The binder covers a mostly helical patch on a STAS/SEC14 domain-containing protein from Pseudomonadota, where aromatic and aliphatic side chains lie beside a histidine and a lysine. It is a nanobody, numbered sequentially along its chain, as is the target. Every structure and binding verdict here comes from computation, not experiment.

Target sequence: MPAEILYRKDPEGLVFIYTGDVIGADIIGVNDKIADQKDCTYQISDFSRANSIKITPKELHRIAIQDCSIPEQYKLEKMAIIGNKAKYARLVDLYYTFAEIWVGKQRQYETRTFDTIEEANEWIGLK

Starting nanobody: QVQLQESGGGLVQAGGSLRLSCAASGNDDDLYLMGWYRQAPGKEREFVAAIDTDNLKNYADSVKGRFTISRDNAKNTVYLQMNSLKPEDTAVYYCASLVIGYWGQGTQVTVSS

Structure prediction before any mutation:
């Protein structure tokens, strides 16, 4: 299912909320719709309410390309991914393999995974 | 289930060439991104090269211009052509599926000065 997109202020950020059965096309589609987010300092992709996450390696490769293509002049500093780390550990490992080794582009922002929104907010500096 | 069988290792003098082969079997998703890692004695395993099913390739800086990765999708075989070999290329070379984090048993490459 497509994500709900929330824009936050002070500081500016994006929150994507995924529910239901999530496929790679949902994530790719959200990333394609982000038109002008150059002032956002963080992104949160929240999968904690998803029933399932099924992403093929080809889809995950495309997602990594999208993430590594965010322009260097954008203010993005932190990208948080929220979901069941233990359940999706293999998928997370593959994502970092694509982003760090295969695409290999140094990103101007840091990506981390968390089990809860509270942990992600603390890391980003939101409270 | 993925199976990987490396071959083509051996002893070669500096400046020489070797071609490694990796015969792979498994489902297409698990074989989407294939590559080579190497591990020298006392060192951590390091990335050498990778290739996807569309022939997009990536190389470690230390081997660019000397090594060429290729694949034959009909045979499910991945190759590493290693030219201008140096003593520092001496290592056990592992074929890998980067999708599932699985390595073969490895093949020894020894480059003498």
């Amino acid at each position: 299912m497509p994500a709900e997109i929330l824009y936050r202020k002070d500081p500016e950020g994006l929150v994507f909320i995924y529910t239901g059965d999530v496929i790679g096309a949902d994530i790719i589609g959200v990333n394609d719709k982000i038109a002008d987010q150059k002032d956002c300092t963080y992104q949160i992709s929240d999968f904690s309410r998803a029933n399932s996450i099924k992403i093929t390696p080809k889809e995950l490769h495309r997602i990594a390309i999208q993430d590594c293509s965010i322009p260097e002049q954008y203010k993005l500093e932190k990208m948080a991914i929220i979901g069941n780390k233990a359940k999706y550990a293999r998928l997370v490992d593959l994502y970092y393999t694509f982003a760090e080794i295969w695409v290999g582009k140094q990103r101007q922002y840091e990506t981390r995974t968390f089990d809860t929104i509270e942990e992600a907010n603390e890391w980003i500096g939101l409270k | 289930q993925v199976q990987l069988q490396e071959s083509g290792g051996g002893l070669v003098q500096a400046g020489g060439s070797l071609r490694l082969s990796c015969a792979a079997s498994g489902n297409d998703d698990d074989l989407y991104l294939m590559g080579w890692y190497r591990q020298a004695p006392g060192k951590e395993r390091e990335f050498v090269a990778a290739i996807d099913t569309d022939n997009l390739k990536n190389y470690a800086d230390s081997v660019k211009g000397r090594f060429t990765i290729s694949r034959d999708n009909a045979k499910n075989t991945v190759y590493l052509q290693m030219n201008s070999l140096k003593p520092e290329d001496t290592a056990v070379y592992y074929c890998a599926s980067l999708v599932i984090g699985y390595w073969g048993q490895g093949t020894q490459v020894t480059v003498s000065s």

Each candidate is compared with its parent, the best design up to that point.

## Candidate 1: A50D, I51W

In CDR2, Ala50 rests against the target's Trp102, which Ile51 only grazes. The pair leaves the predicted hold looser, and the parent stays. No reliable pose emerges; a charge beside the indole or the added bulk could be responsible.

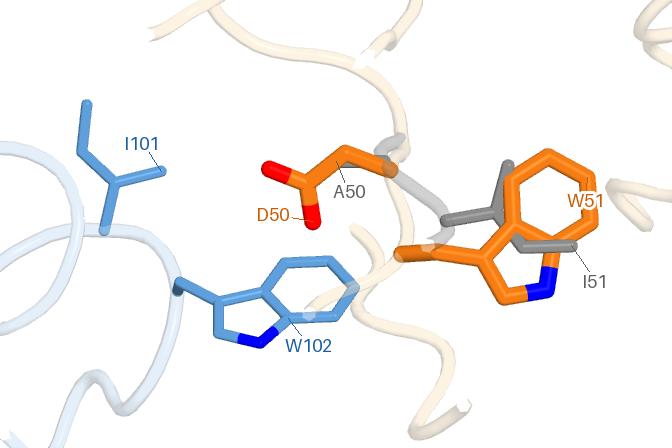
A50D and I51W overlaid on the parent's pose near target Ile101 and Trp102, with old side chains gray, new ones orange and the target blue. These views use one predicted model apiece and draw its polar contacts as dashes; a bond that most other predictions lack is treated as absent in the text.

## Candidate 2: L33M

Leu33 in CDR1 contacts the target's Phe98 and Trp102. Predicted affinity improves, making this the parent. Met33 keeps Phe98 and trades Trp102 for His61, while binder Leu98 gains target Ile101. An unbranched, flexible chain may fit better among these rings.

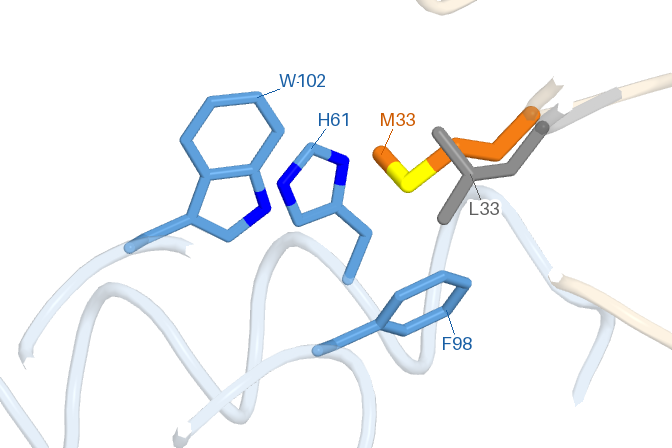
L33M with target His61, Phe98 and Trp102.

## Candidate 3: D54N, L98R

Binder Asp54 forms a salt bridge with target Lys58, and Leu98 in CDR3 lies against target Ile101. Incorporating both edits is expected to reduce affinity sharply, so neither is kept. The complex cannot be modelled confidently. Arginine seems a poor partner for isoleucine, though the lost negative charge may also contribute.

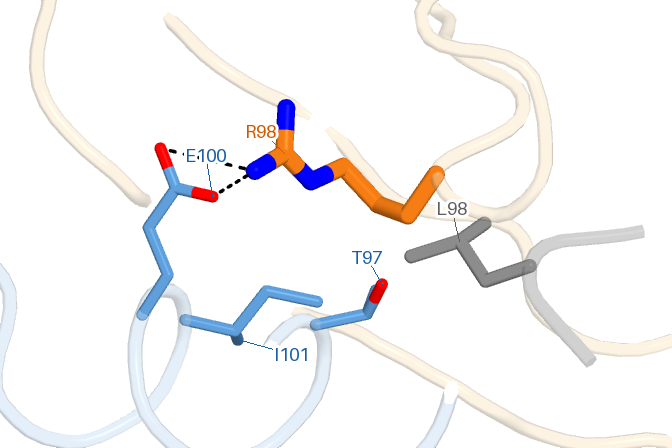
L98R with target Thr97, Glu100 and Ile101.

## Candidate 4: I100Y

Ile100 in CDR3 just brushes the target's Arg90. The edit loosens the modelled hold and is dropped. Tyr100 finds no lasting partner, suggesting that the ring adds bulk without useful contact.

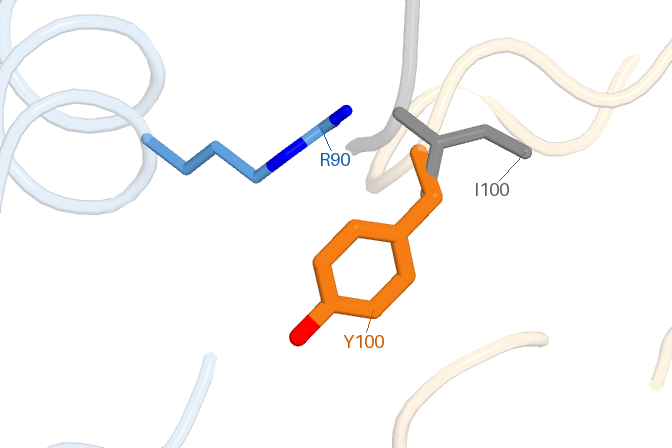
I100Y with target Arg90.

## Candidate 5: D52M

Binder Asp52 only skims the target's His61. Computed affinity is about the same, and the parent stands. Met52 reaches target His61, Phe98 and Trp102, and contacts form elsewhere, but binder Tyr32 and Met33 lose packing with His61, and Phe47 loses target Ile101. The gains and losses seem to cancel.

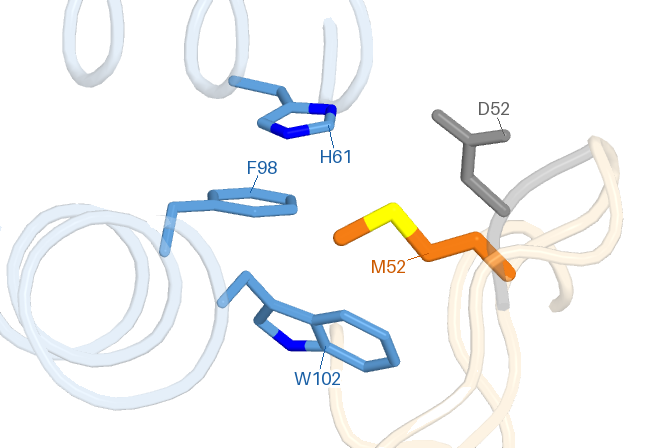
D52M with target His61, Phe98 and Trp102.

## Candidate 6: K57A, N58K

Binder Lys57 grazes target Trp102, while Asn58 touches Ile101 and Trp102 and hydrogen-bonds to the Ile101 backbone. Together the edits are predicted to boost affinity, and both carry forward. Ala57 still grazes Trp102, and the new lysine keeps the packing without the hydrogen bond. The contacts do not explain the gain.

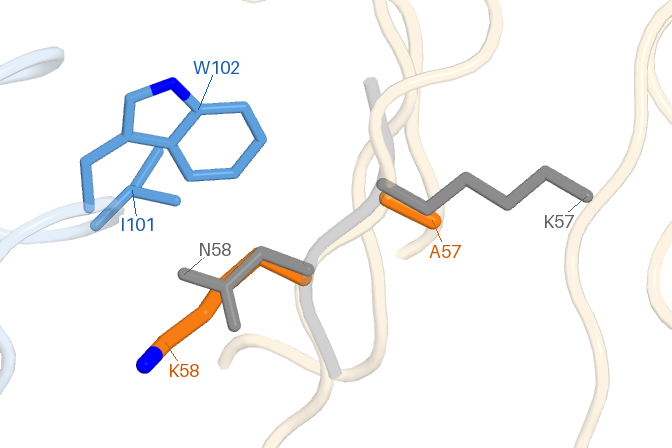
N58K and K57A with target Ile101 and Trp102.

## Candidate 7: D29E

Asp29 in CDR1 sits against the target's Pro57. The edit leaves the predicted hold essentially as it was and is not adopted. Glu29 meets the same proline, so the extra methylene apparently adds little.

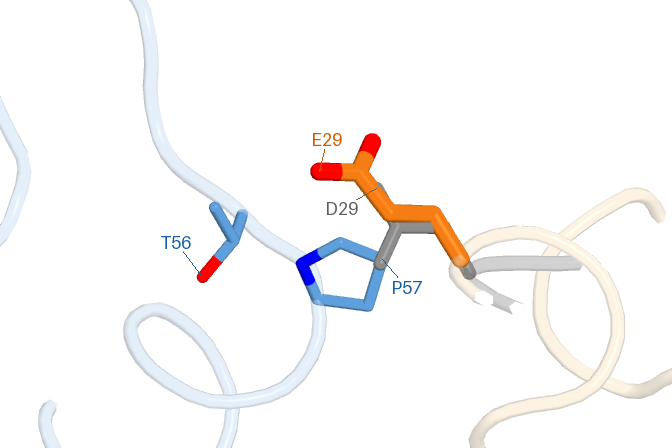
D29E with target Thr56 and Pro57.

## Candidate 8: L56F, K58R, L98F, V99K

Binder Leu56 contacts target Trp102, binder Lys58 contacts Ile101 and Trp102, Leu98 meets Ile101, and Val99 meets Pro57. Modelled affinity worsens greatly, and the set is discarded. No dependable pose remains. Enlarging all these side chains may crowd the interface, but no single edit can be blamed.

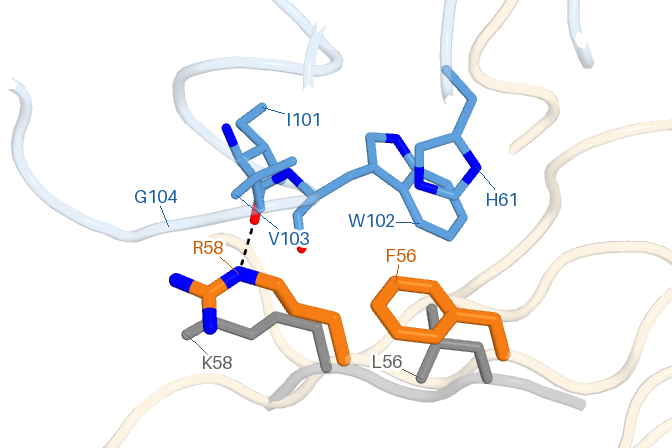
K58R and L56F with target His61, Ile101, Trp102, Val103 and Gly104.

## Candidate 9: Y32R

Tyr32 in CDR1 lies against the target's Pro57, Lys58, His61 and Phe98, and hydrogen-bonds to His61. Arginine is predicted to reduce affinity severely, so tyrosine stays. The binder has no convincing placement. The likely cause is losing a ring that links both sides of the patch, while bringing positive charge near target Lys58.

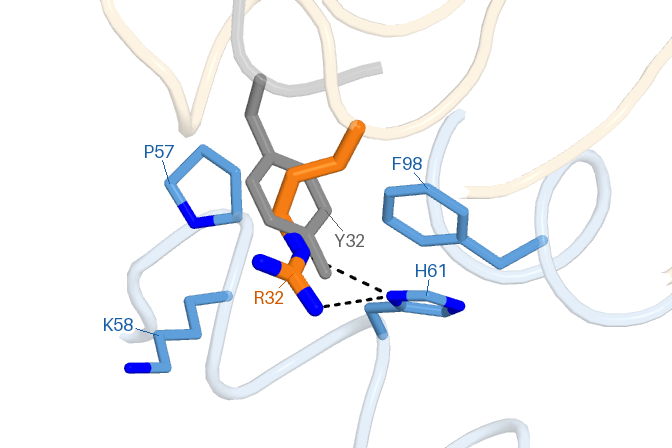
Y32R with target Pro57, Lys58, His61 and Phe98.

## Candidate 10: D54S

This edit replaces the binder aspartate that pairs with target Lys58. The computed hold is little changed, and the parent remains. Ser54 has no stable contact, while the backbone of binder Val99 gains a hydrogen bond to target Arg90. Either the salt bridge contributes little or the new bond offsets its loss.

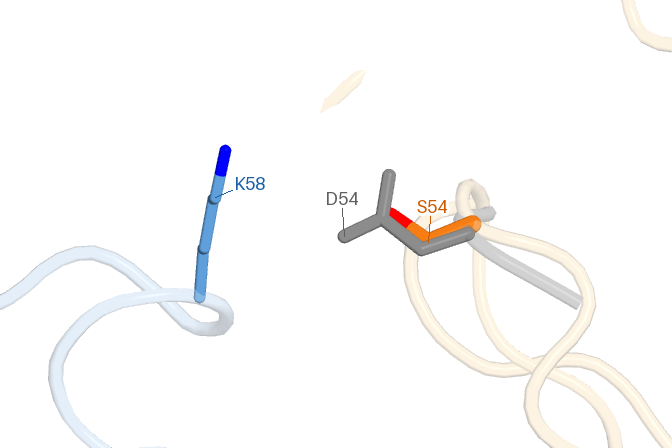
D54S with target Lys58.

## Candidate 11: L98I

Binder Leu98 leans on target Ile101. Predicted affinity rises, and this becomes the parent. Ile98 keeps that contact, and binder Lys58 gains a hydrogen bond to the backbone of target Trp102. Branching closer to the backbone may steady CDR3 while preserving the nonpolar match.

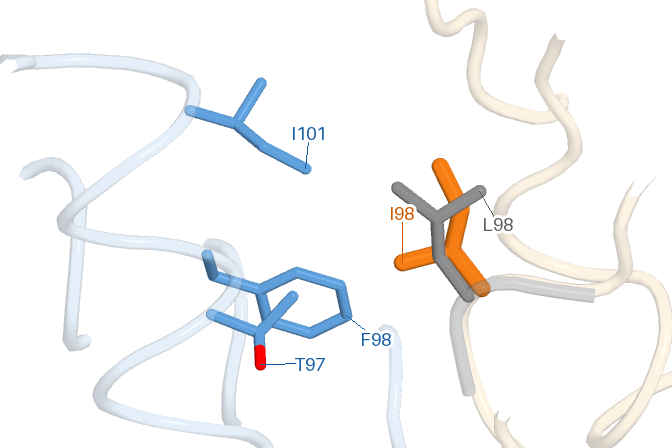
L98I with target Thr97, Phe98 and Ile101.

## Candidate 12: D29E

The edit returns on the new parent, whose Asp29 still touches target Pro57. It is not expected to alter affinity appreciably and is set aside. Glu29 keeps Pro57, while binder Lys58 loses its hydrogen bond to target Trp102, which suggests that bond matters little.

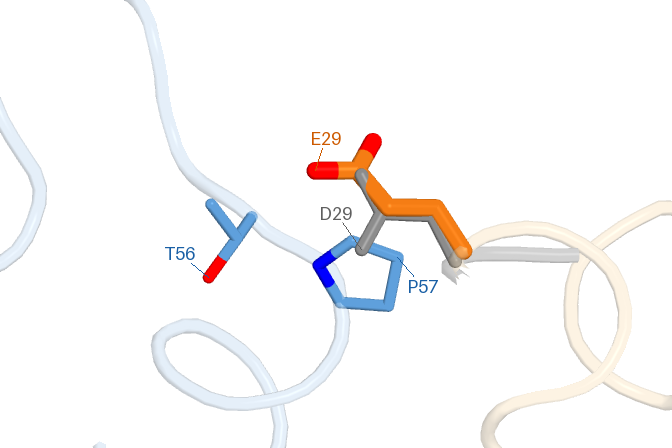
D29E with target Thr56 and Pro57.

## Candidate 13: D29E, M34L, D52E, K58S

Binder Asp29 touches target Pro57, Met34 has no regular partner, and Asp52 now rests against His61. Binder Lys58 contacts target Ile101 and Trp102, hydrogen-bonding to the latter's backbone. The edits tighten the predicted hold, and all pass into the new parent.

Glu29 keeps Pro57, Leu34 stays out of steady contact, Glu52 only grazes His61, and Ser58 retains just Ile101. These thinner contacts do not account for the gain. Since D29E alone was neutral, the other edits or the combination probably supply it.

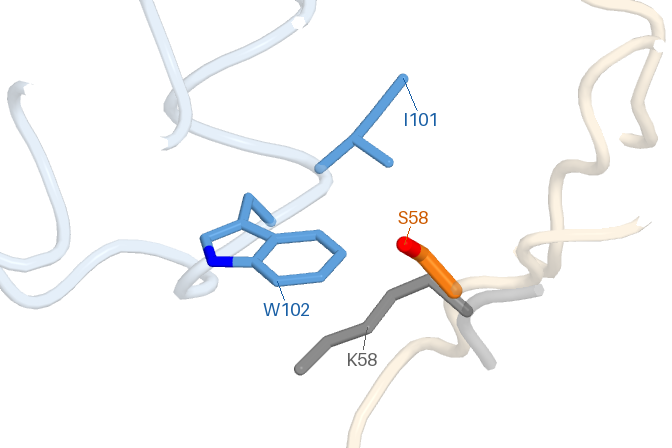
K58S with target Ile101 and Trp102.

## Candidate 14: L56Y, I98Q

Binder Leu56 and Ile98 contact target Trp102 and Ile101, respectively. Computed affinity falls steeply, and the parent is retained. The pose becomes uncertain. Both edits put polar groups against hydrophobic partners, and tyrosine adds bulk, so either could be the cause.

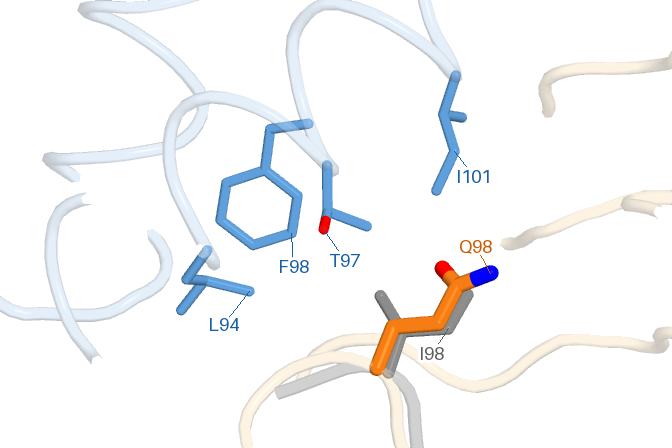
I98Q overlaid on the parent's pose near target Leu94, Thr97, Phe98 and Ile101.

## Candidate 15: D54I, L56D, S58G, V99I

Binder Asp54 pairs with target Lys58, while Leu56, Ser58 and Val99 touch target Trp102, Ile101 and Pro57, respectively. Incorporating the set is predicted to cut affinity heavily, and it is rejected. No trustworthy complex results. Swapping leucine for a carboxylate beside the indole is a plausible cause, though it is not tested alone.

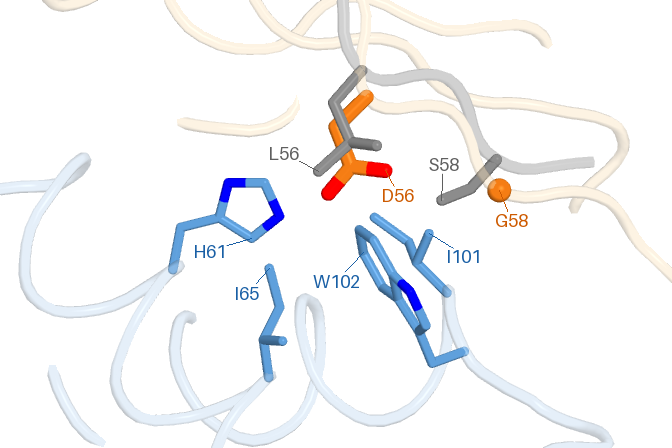
L56D and S58G with target His61, Ile65, Ile101 and Trp102.

## Candidate 16: E29L, N55G

Binder Glu29 touches target Pro57, and Asn55 has no consistent contact. The pair leaves the modelled hold much looser and is not kept. Leu29 still meets Pro57 and Gly55 has no steady partner, but binder Tyr32 loses packing with target His61 and Phe98, and Leu56 loses Trp102. Either edit may shift a loop and unseat these neighbours.

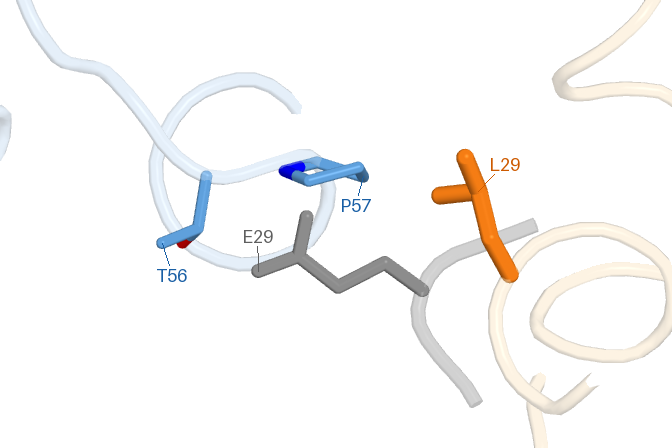
E29L with target Thr56 and Pro57.

## Candidate 17: E29V, Y32N, A50V, E52S

Binder Glu29 meets target Pro57, and Tyr32 spans Pro57, Lys58, His61 and Phe98. Ala50 and Glu52 lightly touch target Ile101 and His61, respectively. Predicted affinity is far worse, so the parent stays. The binder cannot be placed with confidence. Losing the tyrosine ring is the leading suspect given Y32R, although the other edits may contribute.

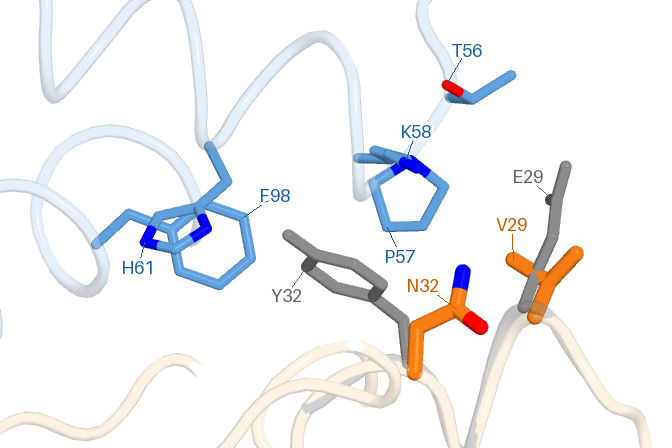
Y32N and E29V overlaid on the parent's pose near target Thr56, Pro57, Lys58, His61 and Phe98.

## Candidate 18: E29Q, M33N, D54Q, S58W

Binder Glu29 contacts target Pro57, Met33 contacts His61 and Phe98, Asp54 pairs with Lys58, and Ser58 meets Ile101. These edits are expected to reduce affinity greatly, and none is kept. No credible pose is found. Asparagine may be too short and polar to replace methionine, and tryptophan too large for its site.

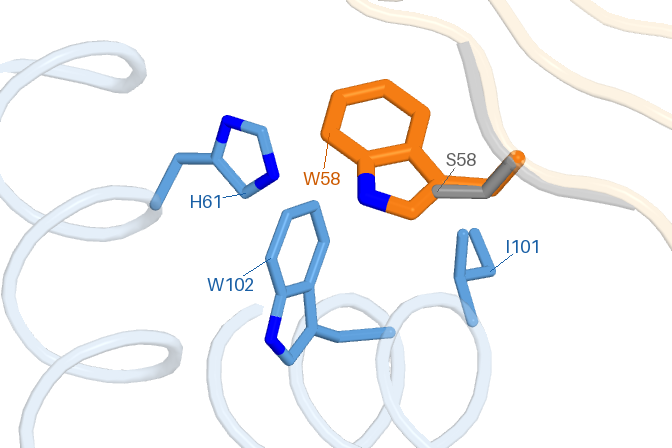
S58W overlaid on the parent's pose near target His61, Ile101 and Trp102.

## The final design

Candidate 13 is the best overall, with a confidently modelled interface and far better predicted binding than the start. It carries D29E, L33M, M34L, D52E, K57A, N58S and L98I.

Final sequence: QVQLQESGGGLVQAGGSLRLSCAASGNDEDLYMLGWYRQAPGKEREFVAAIETDNLASYADSVKGRFTISRDNAKNTVYLQMNSLKPEDTAVYYCASIVIGYWGQGTQVTVSS

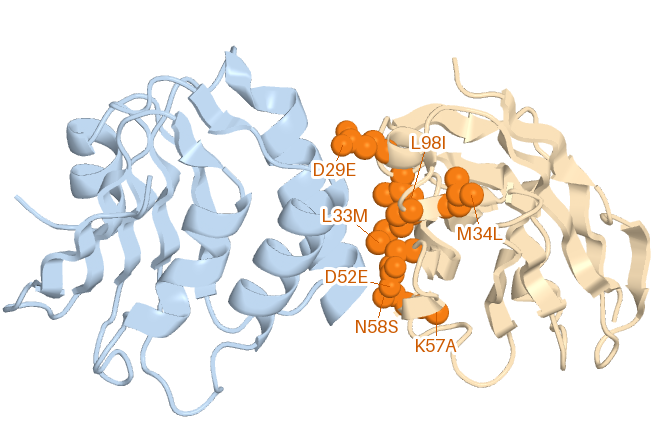
The final complex, with the target pale blue, the binder pale orange and side chains that differ from the start as orange spheres.

## What the target wants

The predictions favor tyrosine at binder position 32, spanning target Pro57, Lys58, His61 and Phe98, with methionine beside it at 33. They favor aliphatic side chains around that pair: binder Ile98 against target Ile101, Leu56 against Trp102, and Val99 against Pro57. Framework Phe47 also covers Ile101. Of these, only positions 32, 33 and 98 are tested by single edits.

The other contacts look more tolerant. Either acidic residue serves at binder position 29, lysine and serine both appear in improved designs at 58, and the salt bridge from 54 can be given up for serine at little predicted cost.

The predictions argue against replacing binder Tyr32 or putting tyrosine at 100. Less certainly, since the edits come in groups, they disfavor charged, polar or aromatic replacements at 56 and 98. Extra contacts alone do not guarantee better predicted binding, especially when they displace existing ones.